# Designing a minibinder against thioredoxin

The target was thioredoxin from Eubacteriaceae.

Target sequence: MKQFRDISDIKEAICQDNFFILVFSSSNCNVCISVKENIQHLLNKYPYLNFYQVPIDELPAASGDFLVFTVPTVALFHQGKEVYRASRFIPFKELEDKILFYNENL

Starting minibinder: NDDDEEENALFDRAFRYAKRIRDDGNRYLLPEVFNIIKRLIKYMFDEEAKFAFFAYKEFLKKIFQ

Computed backbone of the complex, before any changes:
């Protein structure tokens, strides 16, 4: 699981990775811990899905660039486009349904 | 539950308005984003509310840079 330390690296990944999740998190976020654990379980089921962390407390400008108003925020990207987003209380059934749909269209 | 659904809808609306402001320059929608964040704070603990204000300030920096 890769953690971004520069906004330019996030933008590069969006251009180059065909299928991934971004999790926007902070160090003072207990809910973010459980969200990351649940996403790690999803990664074990979907080998072509990549997962990246965006630590907003280390990269505050990412809040503005990605329009993130709370943590956790989970965003699913397919072929350079954000196709799903959820914030705070992540409906993992909905997220997995989207992962399944786009996994078939790699 | 109903509160989770309302909260998710508010986040979605805030994102959509913010995107129109950032991408299309529709700055007259700024009060709408602010009002949505104020409504969301009712569902938040103090730490989350502090982050929401922080994130709104970062959004404004992006818009007015």
């Amino acid at each position: 699981m890769k953690q971004f330390r520069d906004i330019s690296d996030i933008k590069e990944a969006i251009c180059q990775d065909n299928f991934f999740i971004l999790v926007f998190s902070s160090s003072n976020c207990n809910v973010c811990i459980s969200v990351k654990e649940n996403i790690q379980h999803l990664l074990n089921k979907y080998p072509y899905l990549n997962f990246y962390q965006v630590p907003i407390d280390e990269l505050p400008a990412a809040s503005g660039d990605f329009l993130v108003f709370t943590v956790p925020t989970v965003a699913l990207f397919h072929q350079g486009k954000e196709v799903y987003r959820a914030s705070r209380f992540i409906p993992f059934k909905e997220l997995e349904d989207k992962i399944l749909f786009y996994n078939e269209n790699l | 539950n109903d509160d989770d659904e309302e909260e998710n809808a508010l986040f979605d609306r805030a994102f959509r308005y913010a995107k129109r402001i950032r991408d299309d320059g529709n700055r007259y929608l700024l009060p709408e984003v602010f009002n949505i964040i104020k409504r969301l704070i009712k569902y938040m603990f103090d730490e989350e509310a502090k982050f929401a204000f922080f994130a709104y300030k970062e959004f404004l920096k992006k818009i007015f840079q």

Every structure and every shift in binding was computed, not measured.

## Mutant 1

We began with binder mutations F11→Y/F15→L/E58→L, and predicted affinity fell. Y11 gained a hydrogen bond to target T70 but lost target S87, while both leucines kept their predecessors' partners. Elsewhere, binder F59 slipped off target F69, and binder K62 off target G64. The lost packing may have outweighed the new bond.

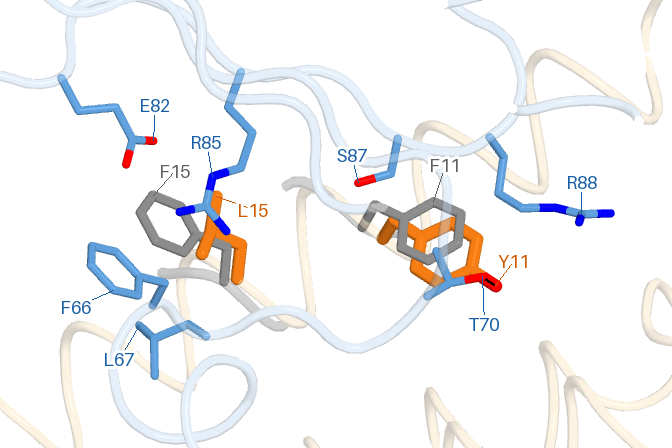
F11→Y/F15→L, with old side chains gray, new ones orange, and target residues, including L67, T70 and R88, blue. Throughout, dashed lines are the polar contacts of just the one model drawn; the text follows the consensus of the predictions, so the two can differ.

## Mutant 2

D4→E/F51→R/F54→W/A55→K, also made on the starting design, was expected to hurt badly. No reliable complex emerged. Binder F51, in helix 3, had rested against target I56, F69, T70 and V71, a largely hydrophobic patch that probably suited arginine poorly.

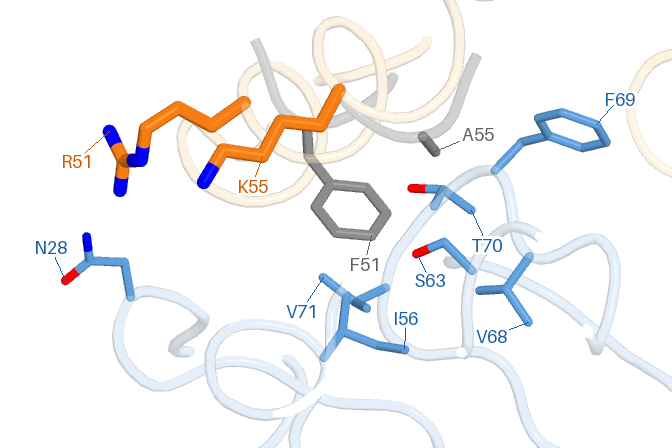
F51→R/A55→K overlaid on the earlier pose, beside target I56, F69 and V71.

## Mutant 3

With N8→D, predicted affinity rose, giving a new running best. The asparagine in helix 1 had only grazed target S87 and F89, whereas the aspartate formed a salt bridge with target R88. These side chains are nearly the same size, so the added charge was the likely benefit.

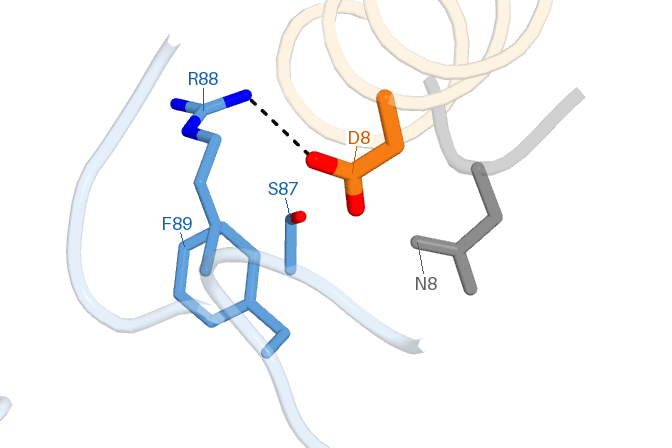
N8→D beside target S87, R88 and F89.

## Mutant 4

Adding F51→Y/A55→L/E58→R made binding far less likely, by the model, which could not place the binder confidently. Binder F51 and A55 had both touched target F69, and binder E58 had met target P60 and S63. Burying a tyrosine hydroxyl may have been costly, though no mutation was tested alone.

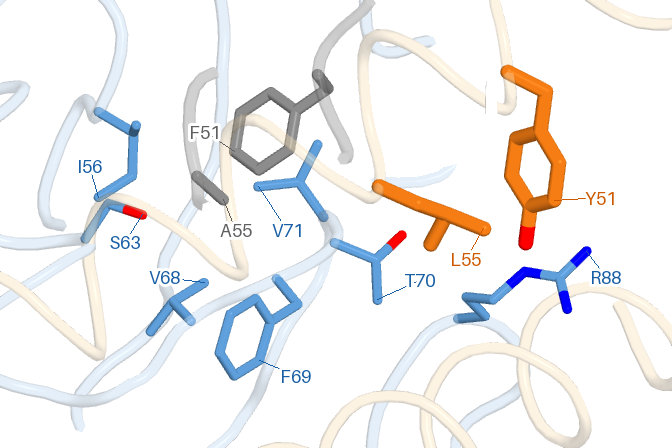
F51→Y/A55→L overlaid on the earlier pose, near target I56, F69 and T70.

## Mutant 5

Next came A14→F/F51→Y/F54→H/E58→D, and predicted affinity fell steeply, leaving the binding geometry uncertain. Binder F51 and F54 had both covered target I56, and both became more polar. Binder A14, against target F69, also grew a ring, so polarity and crowding were both possible causes.

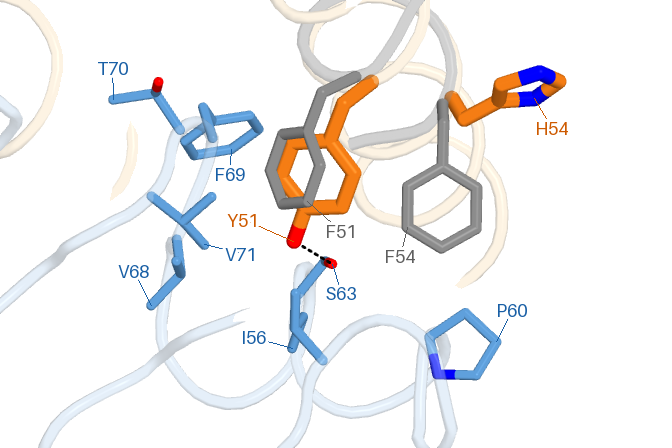
F51→Y/F54→H with target I56, P60 and F69.

## Mutant 6

A52→F on its own was expected to hurt greatly. The new ring packed against target F69, which alanine had scarcely reached. But binder A14 and I37 lost that same residue, and binder D8 lost its bridge to target R88. In this background, the extra bulk seemed to disturb the surrounding fit.

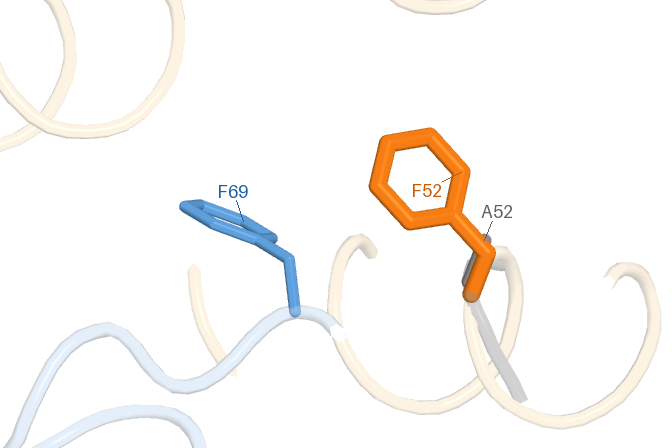
A52→F beside target F69.

## Mutant 7

A18→Y/F51→S/E58→K/K62→V sharply lowered predicted affinity, with no trustworthy complex to inspect. Serine presumably could not replace the broad packing of binder F51, and valine could not reproduce the salt bridge from binder K62 to target D65. Tyrosine may also have crowded target L67 and F69.

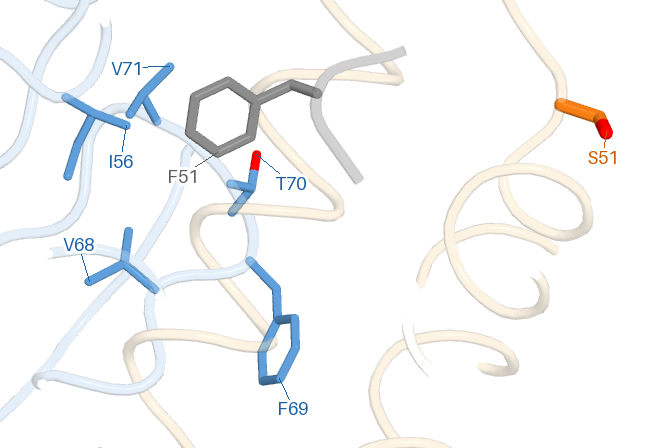
F51→S overlaid on the earlier pose, against target I56, F69, T70 and V71.

## Mutant 8

By the model, F11→M/A14→W/F51→L/A52→M was much less likely to bind. Binder W14 reached target L67 as well as F69, but binder M11 and L51 both lost target F69, and L51 also lost target T70. The bridge from binder D8 to target R88 disappeared too. Apparently, staying hydrophobic was not enough without the matching shape.

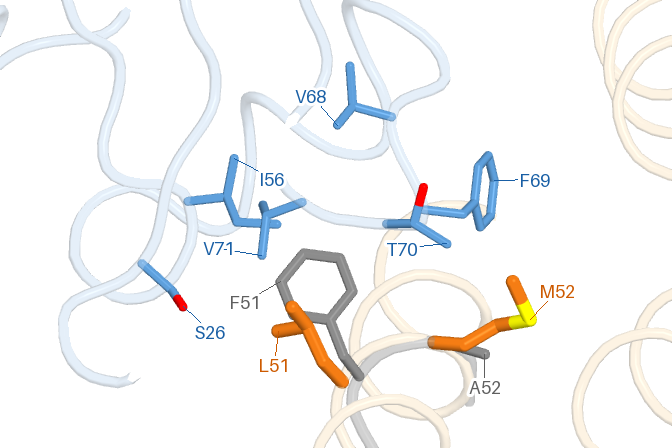
F51→L/A52→M with target I56, F69, T70 and V71.

## Mutant 9

E7→D/F11→Y/R22→M/E58→R brought a large fall in predicted affinity, and the binder's placement was unresolved. Binder R22 had hydrogen-bonded to the backbone of target D65, which a methionine side chain could not mimic. Changing binder E7 and F11 may also have disturbed their shared partner, target R88.

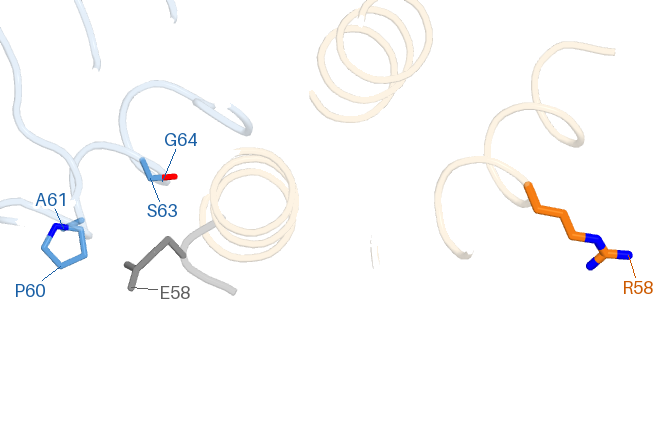
E58→R overlaid on the earlier pose, near target P60 and S63.

## Mutant 10

D8→Y/F15→W/R22→K/E48→M was expected to hurt severely, and gave no dependable structure of the pair. Binder D8 and E48 had both formed salt bridges with target R88, so removing both acids was a plausible cause. Binder F15 and R22, two partners of target L67, changed as well.

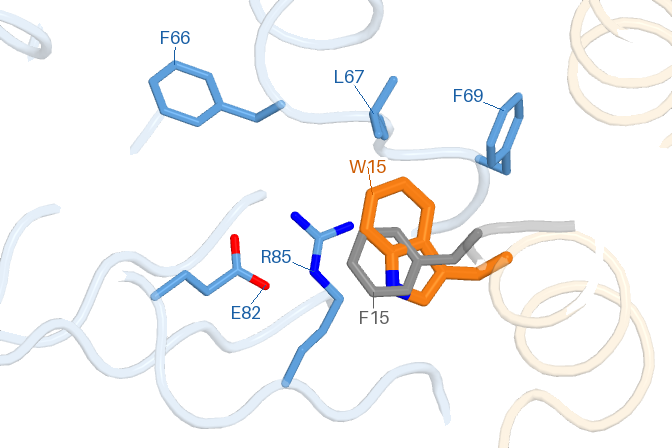
F15→W overlaid on the earlier pose, beside target L67 and R85.

## Mutant 11

E7→I/Y28→N/R39→Q/Y56→V was expected to help and became the running best. Binder I7 traded a salt bridge for packing against target R88, while binder V56 settled onto target F69, which the tyrosine had only brushed. Binder positions 28 and 39 made no lasting target contact, before or after. Closer packing could explain the gain, though no single mutation could claim it.

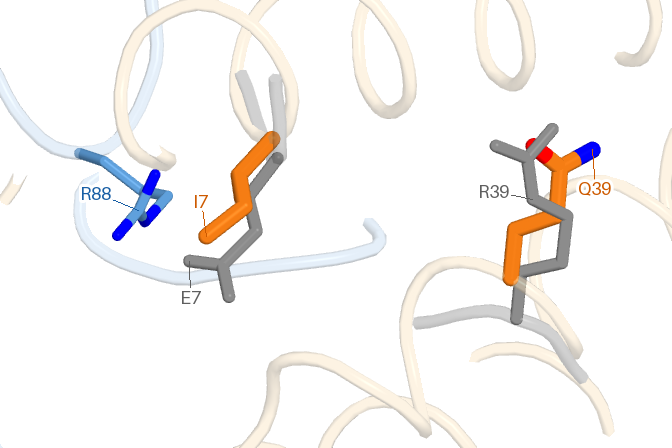
E7→I/R39→Q, shown with target R88.

## Mutant 12

Predicted affinity rose with Y17→V/A52→F/E58→Q, and all three were carried forward. Binder F52 pressed against target F69, binder Q58 kept target P60 and S63, and binder position 17 stayed off the interface. Recall that A52→F alone had been very costly. Perhaps trimming the binder's tyrosines at 17 and 56 made room for the ring, but the contacts did not settle this.

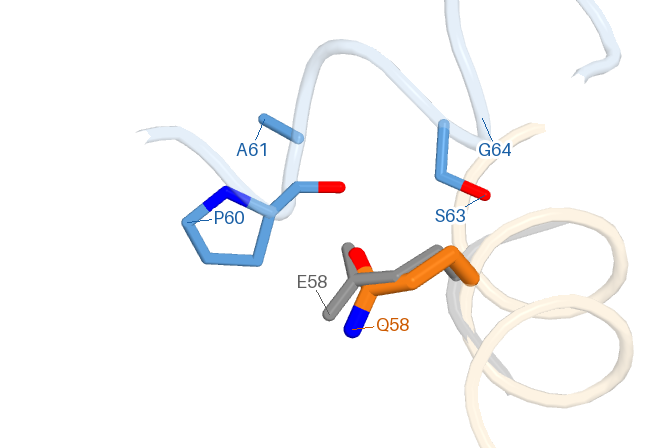
E58→Q beside target P60 and S63.

## Mutant 13

F15→E made binding less likely, by the model. The phenylalanine had lain against target L67 and R85. You might have expected glutamate to pair with that arginine, but it lost both partners and touched target F69 instead. This site seemed to prefer a broad nonpolar surface to a complementary charge.

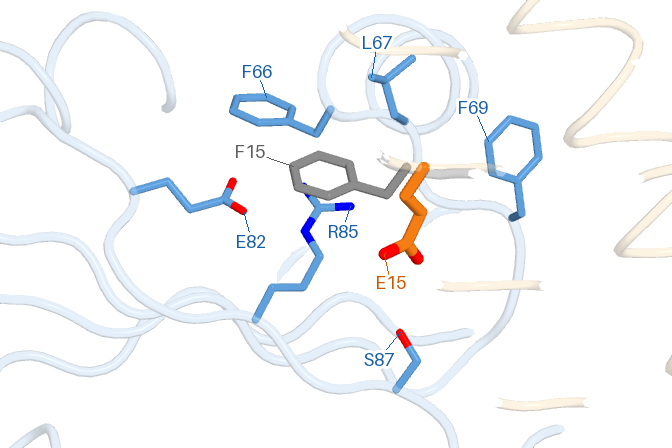
F15→E with target L67, F69 and R85.

## Mutant 14

With K19→F/F52→R/K62→Q, predicted affinity plunged, and no convincing binding mode remained. Binder K19 had touched target L67. The likelier problems were a charge replacing the ring against target F69, and a neutral glutamine replacing the salt bridge to target D65.

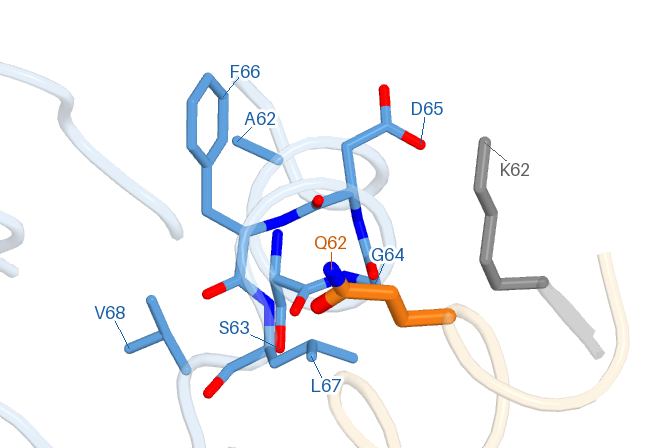
K62→Q overlaid on the earlier pose, near target G64 and D65.

## Mutant 15

A14→L/D46→P/F54→K/A55→R was more likely to bind, by the model, and took over as the running best. Binder L14 turned a glancing contact with target F69 into packing. Binder R55 kept that same partner, reached target I56 and hydrogen-bonded to target S63, a job suited to its long stem and polar tip.

On the binder, P46 stayed off the interface, K54 left target P60, F51 lost target F69 and T70, and Q58 lost target S63. The gains presumably outweighed those losses.

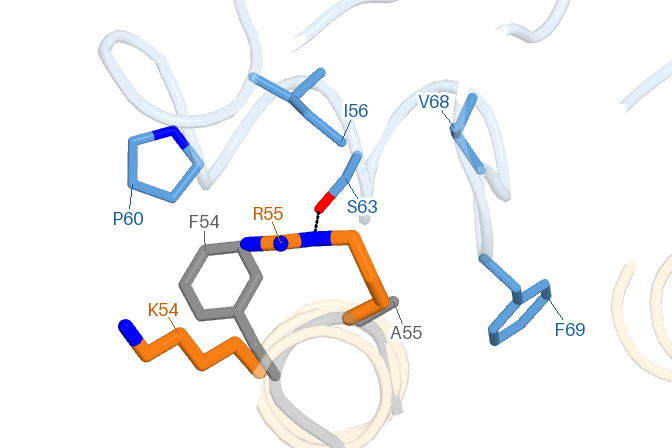
A55→R/F54→K with target I56, P60, S63 and F69.

## Mutant 16

R22→Y/F52→R/R55→E/K62→A was expected to hurt substantially, and the complex could not be modelled with confidence. It replaced both binder partners of target D65, put a charge in place of a ring at target F69, and reversed the charge facing target S63. Any of these could have contributed.

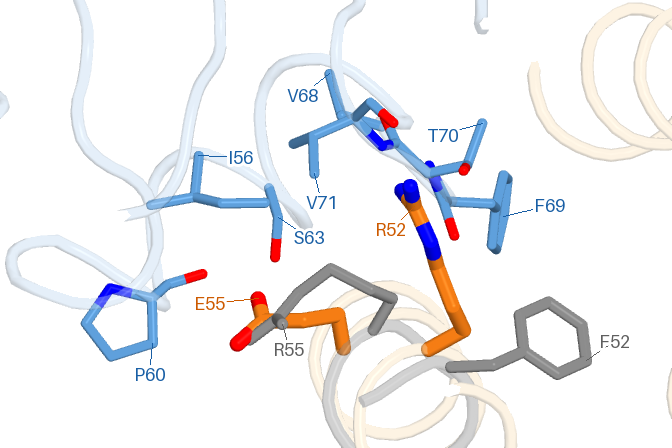
R55→E/F52→R overlaid on the earlier pose, near target I56, S63 and F69.

## What this target wants

Mutant 15 was the overall best, with predicted binding far better than at the start.

Final sequence: NDDDEEIDALFDRLFRVAKRIRDDGNRNLLPEVFNIIKQLIKYMFPEEAKFFFKRVKQFLKKIFQ

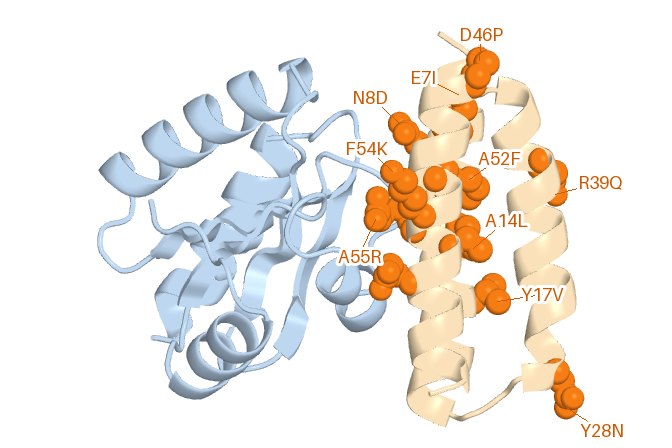
The final complex, with the target pale blue, the binder pale orange, and side chains that differ from the start as orange spheres.

So what should we take away? The predictions favored nonpolar cover for target L67 and F69, supplied by binder F11, L14, F15, A18, F52 and F59, with binder F51 on target I56 and V71. Around that core, they favored an acid at binder position 8 facing target R88, binder R22 and K62 holding target D65, and binder R55 reaching target S63. Of the retained mutations, only N8→D was shown to help by itself.

They disfavored glutamate at binder position 15. Every mutant that replaced binder F11, R22, F51 or K62, or put arginine at 52, also lost ground, although always alongside other mutations. Finally, they argued against adding bulk near target F69 without considering the neighbours: the same phenylalanine at binder position 52 was costly in one background and part of an improvement in another.